# A nanobody against the DNA polymerase V autoproteolytic subunit

The target is the translesion error-prone DNA polymerase V autoproteolytic subunit from Oxalobacter.

Target sequence: MATVFPLPHTDSANSRIDLNDIFNIHKPSCFLLRVKGESMTGIGIFEGDTVVVDRSIPPRNSHIVVAAVNGRFLIRRLQKNRTTVRLLPENPAYRAIEPAQGEEMQVWGVVTACLKKLL

Starting nanobody, numbered sequentially like the target: EVQLVESGGGLVQAGGSLRLFCAASGFTVSDYMMAWLRQAPGKRREWVALIQPSGSPNYADSVKDRFTISRDNAKNTVSLQMNSLKPEDTAIYFCARIDAEEEILWGQGTQVTVSS

Predicted complex (target, then binder):
Amino acid sequence: MATVFPLPHTDSANSRIDLNDIFNIHKPSCFLLRVKGESMTGIGIFEGDTVVVDRSIPPRNSHIVVAAVNGRFLIRRLQKNRTTVRLLPENPAYRAIEPAQGEEMQVWGVVTACLKKLL
Amino acid sequence: EVQLVESGGGLVQAGGSLRLFCAASGFTVSDYMMAWLRQAPGKRREWVALIQPSGSPNYADSVKDRFTISRDNAKNTVSLQMNSLKPEDTAIYFCARIDAEEEILWGQGTQVTVSS
């Protein structure tokens, strides 16, 4: 005969899945950015997606960052070691950006999530 | 043509207040993320405040709770209310239009000088 699996009744707030807790969307340091262009499609970030950017996270090697570089506002993977800083696309049609000495690069934040609306 | 013009800068004593204005022409400010940045003498240009198309603001820690970015869609302007000003707030303030993977549109800047 059929097996019945009883489900627990959990109605407490601490058992909820809260996307704001998972993605830290309500943190004052976070902002949302609509994705344009195709530079990051190799890791599943496509035009029309929305990324969550957190300004409070120190940027580290391999983070996806939002940066102002040479008068443009870009989403890229940060490559950073002792002596080198580069901004890497995740699309072979794009080239890496290595700011020359004295050129301005400012990281505005670290991308922590990509939200894709499917409906 | 697309253009941003800042105004409202000046000399103010520490603890005082000042309101900056950014007038946009050639595009609608509510369609873009708009920002204020500043450049102090001898320093790199730094981000200060932004306002998203939704109207949601975001601030650098150094100005949080003292500065307020707002938008007047009828006048197509963005403004920055600056309260409790400090000498370290002395800078040229720039309005910017931000769009992903696009060139940043800048204004000419407006000088703010905070005397002690």
């Amino acid at each position: 005969m059929a097996t019945v699996f009883p489900l627990p009744h959990t109605d407490s707030a601490n058992s909820r899945i809260d996307l704001n807790d998972i993605f830290n969307i309500h943190k004052p340091s976070c902002f949302l950015l609509r994705v344009k262009g195709e530079s990051m499609t190799g890791i599943g970030i496509f035009e029309g997606d929305t990324v969550v950017v957190d300004r409070s996270i120190p940027p580290r090697n391999s983070h996806i960052v939002v940066a102002a570089v040479n008068g443009r506002f870009l989403i890229r993977r940060l490559q950073k070691n002792r002596t080198t800083v580069r901004l890497l696309p995740e699309n072979p049609a794009y080239r890496a950006i290595e700011p020359a000495q004295g050129e301005e690069m400012q990281v505005w934040g670290v991308v922590t999530a990509c939200l894709k609306k499917l409906l | 043509e697309v253009q941003l013009v800042e105004s409202g800068g000046g000399l103010v004593q520490a603890g005082g207040s000042l309101r900056l204005f950014c007038a946009a022409s050639g595009f609608t400010v509510s369609d873009y993320m708009m920002a204020w940045l500043r450049q102090a003498p001898g320093k790199r240009r730094e981000w200060v405040a932004l306002i998203q198309p939704s109207g949601s603001p975001n601030y650098a820690d150094s100005v949080k709770d003292r500065f307020t970015i707002s938008r007047d869609n009828a006048k197509n302007t963005v403004s920055l209310q600056m309260n409790s000003l400090k000498p370290e707030d002395t800078a040229i303030y720039f309005c910017a239009r931000i769009d992903a993977e696009e060139e940043i549109l800048w204004g000419q800047g407006t000088q703010v000088t905070v005397s002690s």

However plausible they look, all structures and binding effects described here are computed, not measured.

## CDR2 and CDR1 around the target's F31 and R55

Step 1 changes N to W at position 58 of the binder, in CDR2. N58 hydrogen bonds to the backbone of the target's P28 and C30, and to its R55. With this change, predicted binding suffers badly, and the variant has no reliable docked structure. A bulky indole probably cannot reproduce the bonds of a small amide that both donates and accepts.

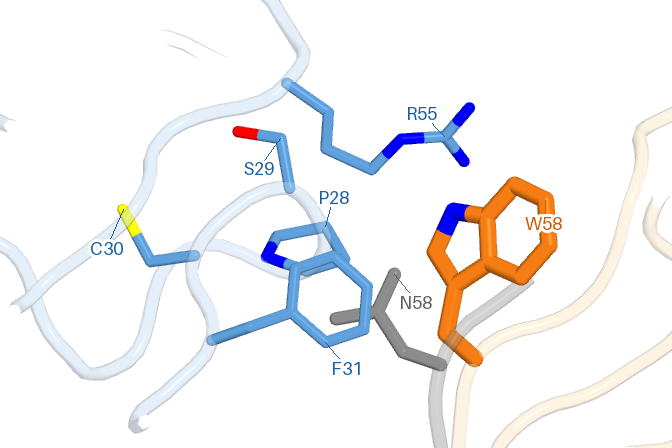
N to W at position 58 beside the target's P28, C30 and R55, with the old side chain in gray, the new one in orange and target residues in blue. Throughout, dashed lines are the polar contacts of just the one model drawn; a bond that most other predictions lack is treated as absent in the text.

Step 2 changes Y to E at position 59, where the tyrosine's backbone hydrogen bonds to the target's R55. The binder with E59 should bind less avidly than the parent, the best design so far. Its placement is uncertain, and since glutamate has the same backbone, the original contact does not explain the loss.

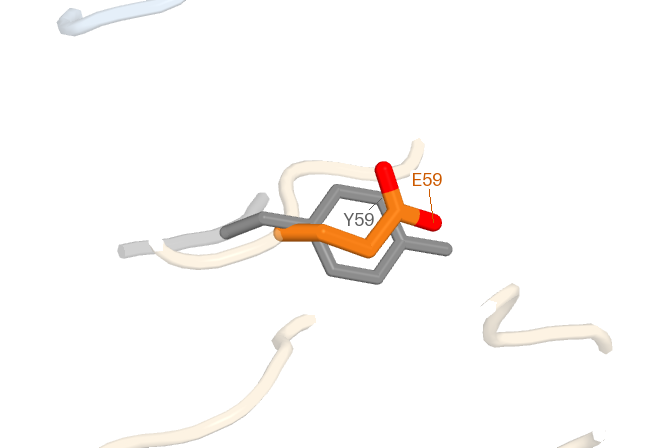
Y to E at position 59, with no target residue near enough to be drawn.

Step 3 changes N to E at position 58, replacing the amide that links the target's P28, C30 and R55. In the prediction, this hurts binding severely, and no trustworthy complex emerges. Glutamate could in principle pair with R55, but it is longer and cannot donate hydrogen bonds to backbone carbonyls, which may matter more here.

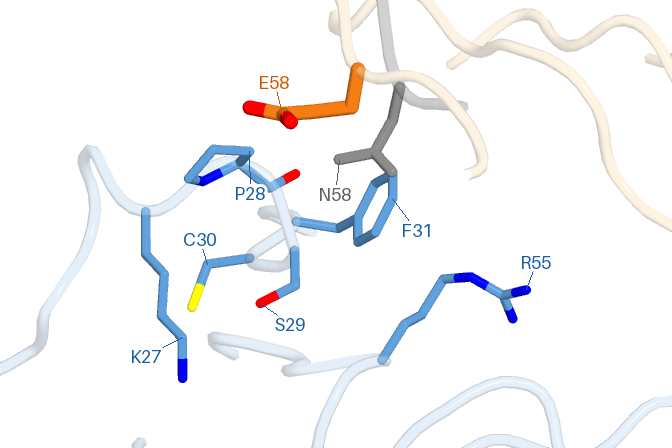
N to E at position 58, with the target's K27 to F31 and R55.

Step 4 changes M to V at position 33, in CDR1. The methionine rests against the target's F31 and F73. This change is expected to weaken the complex, and the model cannot settle on a binding mode. Valine is also hydrophobic, but its short, branched side chain may fail to reach both rings.

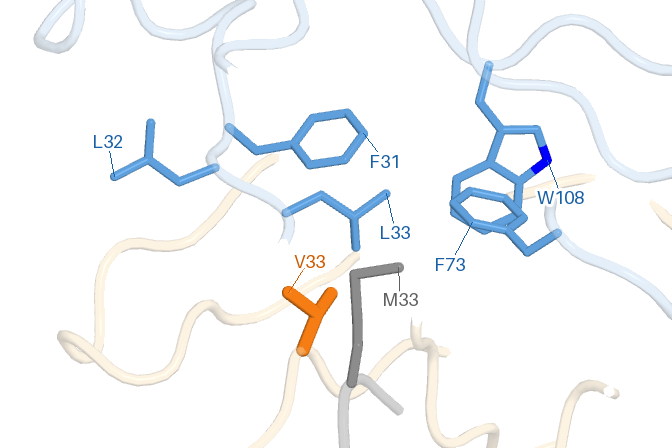
M to V at position 33, among the target's F31, L32, L33, F73 and W108.

Step 5 changes N to S at position 58, where the asparagine bonds to the target's R55 and the backbone of P28 and C30. The serine variant's predicted binding is much weaker than the parent's, with no dependable structure to inspect. Serine is small and polar, but one hydroxyl probably cannot serve all the amide's partners.

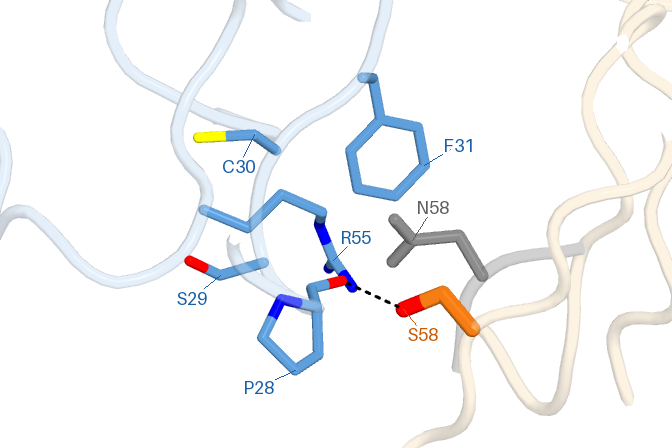
N to S at position 58, near the target's P28, C30 and R55.

## CDR3 and CDR2 at the target's G71, K36 and R55

Step 6 changes I to S at position 104, in CDR3. The isoleucine makes a backbone hydrogen bond with the target's G71 and lies against G71, R72 and F73. According to the prediction, serine makes the binder far worse at holding the target. The docking is unreliable, but lost nonpolar packing is a likely cause, as serine could still offer the backbone bond.

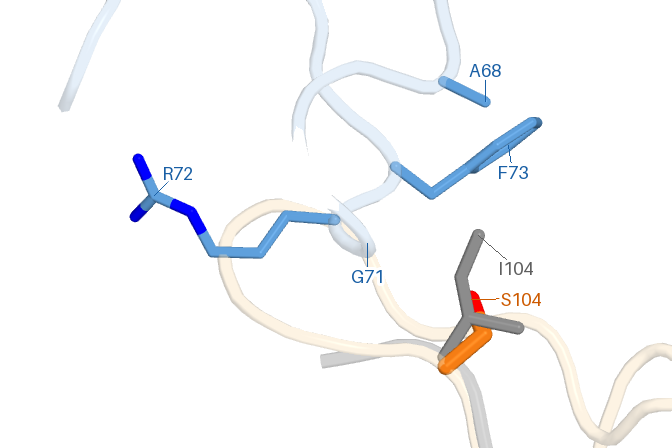
I to S at position 104, laid onto the parent's pose, with the target's A68, G71, R72 and F73.

Step 7 changes D to N at position 99, also in CDR3. The aspartate touches the target's K36 and forms a salt bridge with it. Predicted binding suffers, and the variant is not placed with confidence. Asparagine keeps nearly the same shape without the charge, which suggests that the ion pair matters.

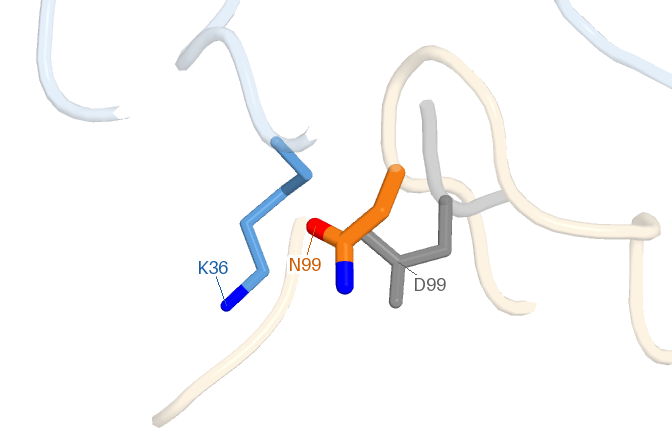
D to N at position 99, beside the target's K36.

Step 8 changes Y to D at position 59, whose contact with the target's R55 runs through the backbone. The binder with D59 should bind less avidly than the parent, and its orientation is unresolved. Both acids therefore fare poorly despite the nearby arginine, perhaps through an indirect effect on CDR2.

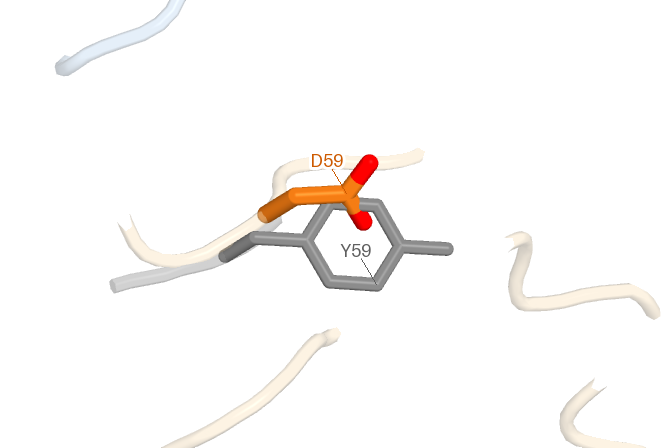
Y to D at position 59, where no target residue is close enough to appear.

Step 9 changes N to H at position 58, the hydrogen-bonding partner of the target's P28, C30 and R55. This hurts computed binding, though less than the earlier replacements here, and gives no convincing complex. Histidine can donate and accept like an amide, but its ring probably presents those groups in the wrong places.

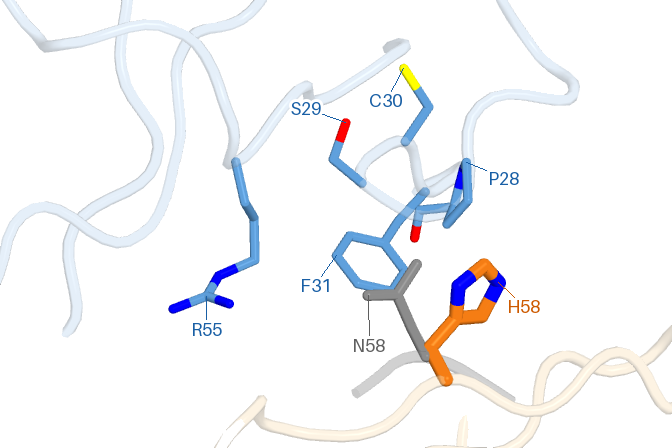
N to H at position 58, alongside the target's P28, C30 and R55.

Step 10 changes D to T at position 99, replacing the acid paired with the target's K36. The complex is expected to weaken greatly, and its geometry is left in doubt. Threonine lacks the charge, as asparagine does, and its branching next to the backbone may also disturb the loop.

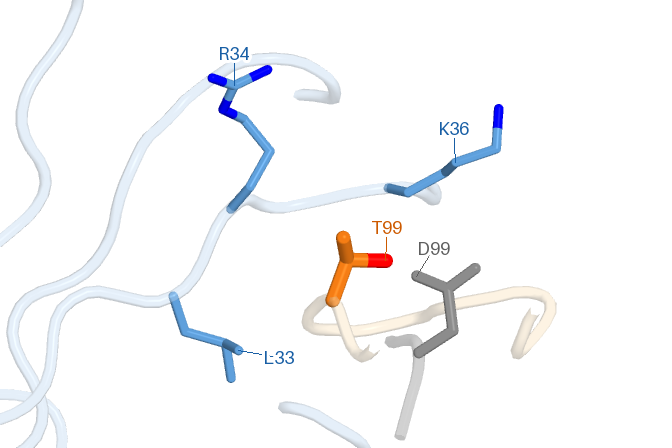
D to T at position 99, with the target's L33, R34 and K36.

Step 11 changes D to E at position 99, lengthening the side chain that meets the target's K36. Predicted binding is stronger than the parent's, and this variant becomes the new parent. E99 keeps the packing and the salt bridge. Further salt bridges appear between the binder's E102 and the target's K36, and between the binder's framework R44 and the target's E104. The extra reach may let the loop settle more favorably while preserving the charge.

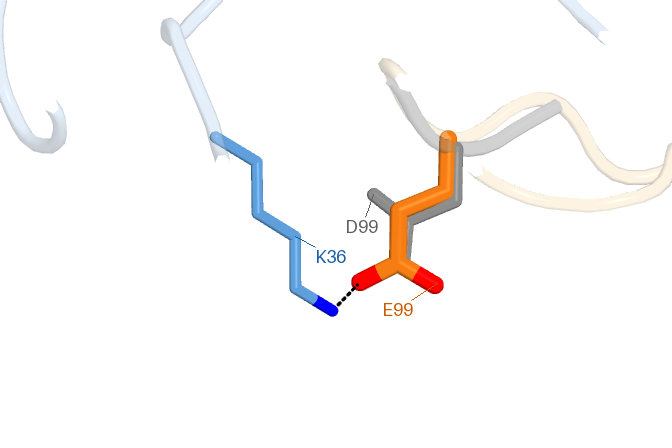
D to E at position 99, next to the target's K36.

Step 12 changes N to S at position 58, now with E99 in place. In this parent, N58 bonds to the target's P28, C30 and R55, and also presses against R55. According to the prediction, serine makes the binder worse at holding the target. S58 retains the bonds to P28 and R55, but loses the C30 bond and the packing on R55. This supports the idea that serine is too small to do the amide's whole job.

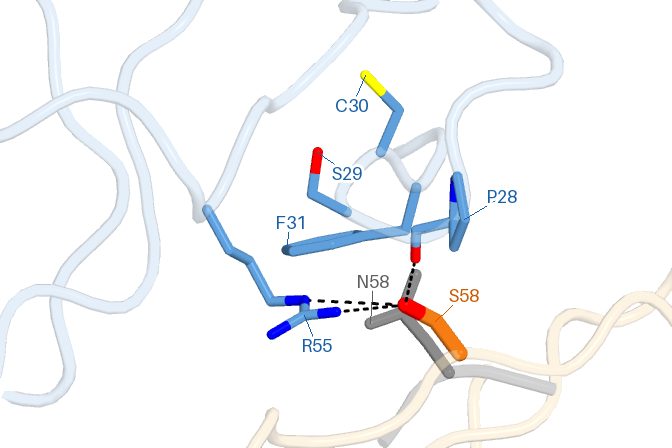
N to S at position 58 in the E99 parent, with the target's P28, C30 and R55.

## The target's aromatic patch and its edges

Step 13 changes L to D at position 50, in CDR2, where the leucine sits against the target's F31. Predicted binding suffers heavily, and no credible arrangement of the two proteins is found. Aspartate would put a charge against a phenyl ring, probably paying to shed water while giving up hydrophobic contact.

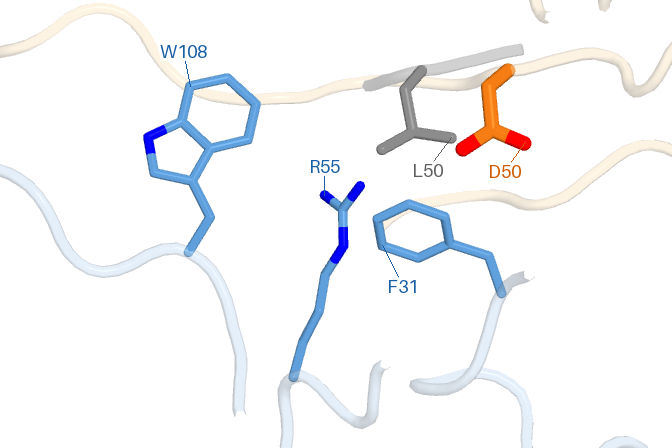
L to D at position 50, with the target's F31, R55 and W108.

Step 14 changes I to Y at position 104. The isoleucine covers the target's G71, R72 and F73, and shares a backbone bond with G71. The binder with Y104 should bind far less avidly than the parent. Tyrosine keeps those contacts, and the binder's E103 now packs against the target's R72. Elsewhere, however, the binder's R44 loses its salt bridge to E104, its N58 loses the bond to R55, and its I98 leaves W108. The larger ring seems to fit only by shifting the rest of the interface.

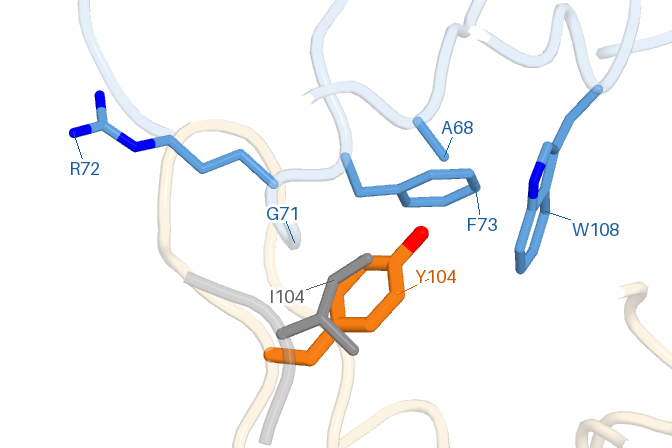
I to Y at position 104, with the target's A68, G71, R72, F73 and W108.

Step 15 changes I to L at position 98, in CDR3, where the isoleucine contacts the target's F73 and W108. In the prediction this helps binding, and L98 joins E99 in the parent. Leucine touches the same two rings, so the contacts alone do not explain the gain. Moving the branch point outward may give a closer fit at the same volume.

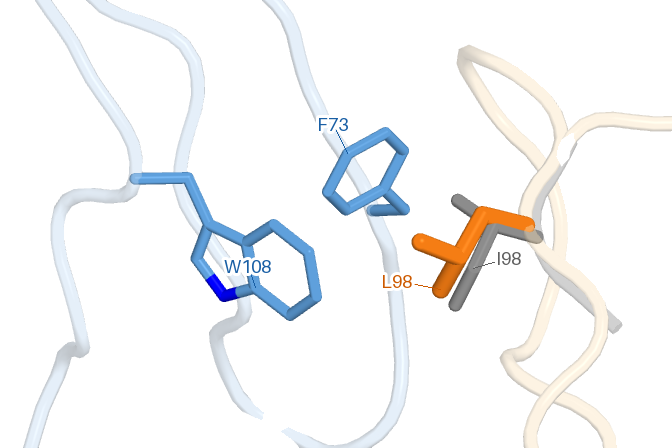
I to L at position 98, beside the target's F73 and W108.

Step 16 changes E to R at position 103, where the glutamate only grazes the target's G71 and R72. The change is expected to strengthen the complex, and R103 is carried forward. The arginine lies close to the like-charged R72, which would ordinarily be unfavorable, so its contacts do not account for the result. One possibility is that it eases repulsion within a CDR3 that has glutamates at positions 99, 101 and 102.

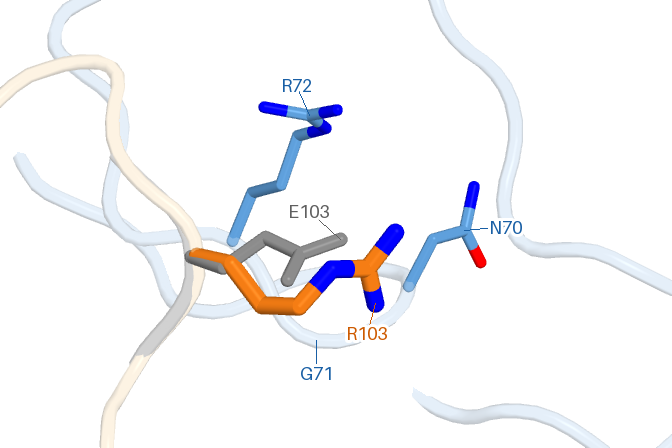
E to R at position 103, near the target's N70, G71 and R72.

Step 17 changes L to F at position 98, replacing the leucine that lies against the target's F73 and W108. The variant's computed binding is weaker than the parent's. Phenylalanine still contacts both rings, but the backbone of the binder's framework R45 loses its hydrogen bond to the target's Q106. The added bulk may nudge the neighboring framework away.

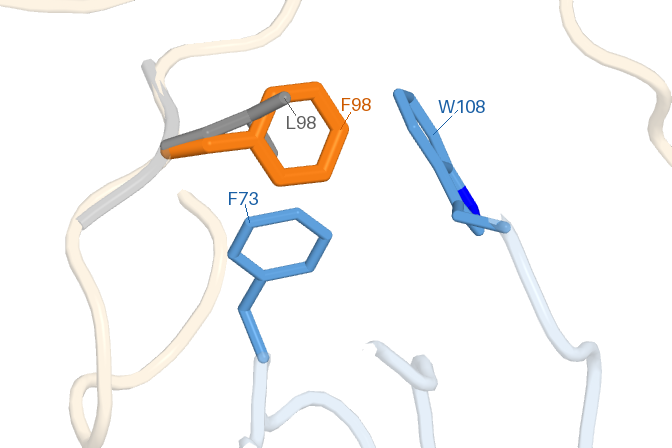
L to F at position 98, against the target's F73 and W108.

Step 18 changes Y to R at position 59, where the main chain bonds to the target's R55. According to the prediction, the binder is about as good at holding the target as before, and the parent keeps its tyrosine. R59 preserves the backbone bond. The ring thus seems dispensable, and the earlier losses may reflect negative charge, although the acids were tested on a different parent.

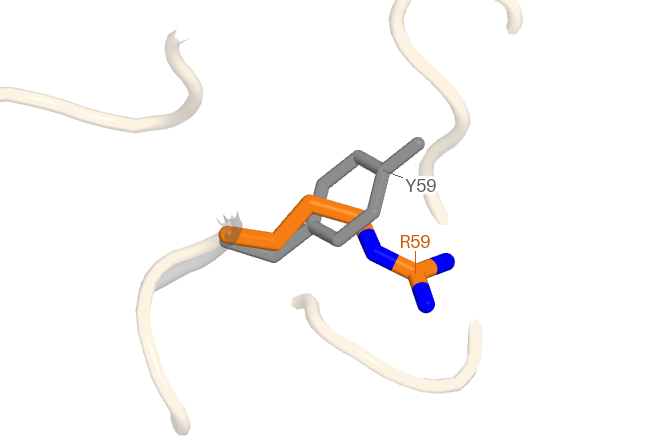
Y to R at position 59, with no target residue within drawing distance.

Step 19 changes L to W at position 50, enlarging the side chain that meets the target's F31. Predicted binding suffers greatly. W50 reaches both F31 and R55, but the interface rearranges. The binder's M33 moves from the target's F73 to W108, its W47 gains contact with F73, and its A100 forms a backbone bond with R34. Meanwhile, its L37 loses W108 and its R45 loses the bond to Q106. The indole probably wedges the binder into a poorer fit.

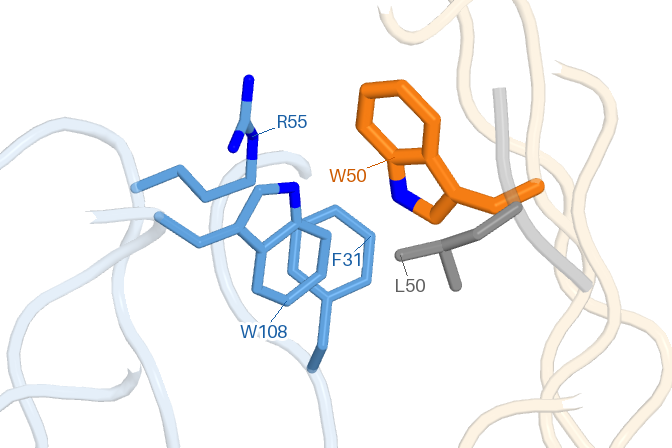
W in place of L at position 50, with the target's F31, R55 and W108.

## What the target wants from a binder

The best design carries D to E at position 99, I to L at position 98 and E to R at position 103. It is predicted to bind far better than the starting nanobody, with moderate confidence in the modelled interface.

Final sequence: EVQLVESGGGLVQAGGSLRLFCAASGFTVSDYMMAWLRQAPGKRREWVALIQPSGSPNYADSVKDRFTISRDNAKNTVSLQMNSLKPEDTAIYFCARLEAEERILWGQGTQVTVSS

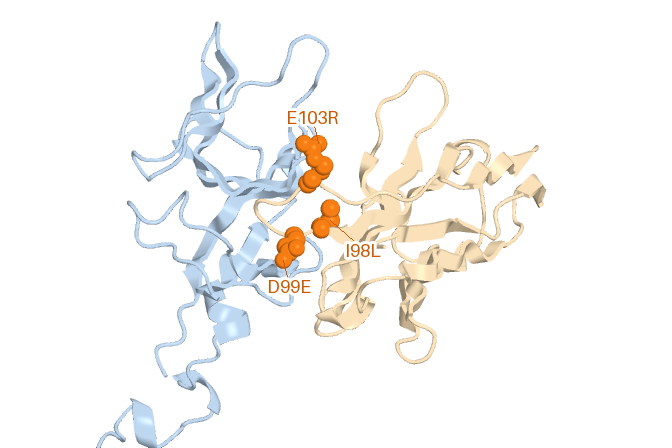
The whole final complex, with the target in pale blue, the binder in pale orange and the side chains that differ from the start as orange spheres.

The predictions favor medium-sized, nonaromatic hydrophobic side chains against the target's F31, F73 and W108. On the binder, that means methionine at 33, leucine at 50 and 98, and isoleucine at 104. Shortening 33 or 104, or putting an acid at 50, is disfavored. So are aromatic rings at 50, 98 and 104, which keep their local contacts but cost others across the interface.

Among the polar positions, the predictions favor asparagine at 58, linking the target's P28, C30 and R55, over every replacement tried. Position 99 does best with an acid facing the target's K36, and with glutamate ahead of aspartate. Position 59 binds through its backbone and accepts tyrosine or arginine, while acids there are best avoided. Arginine is preferred to glutamate at 103, for reasons that remain unclear.

The modelled interface also includes the binder's Q52 bonding to the backbone of the target's L32, and its E101 pairing with S39, F73 and R76. From the framework, L37 and W47 meet the target's W108, R44 meets E104, and R45 meets Q106. None of these binder positions is varied, so their side-chain preferences are untested.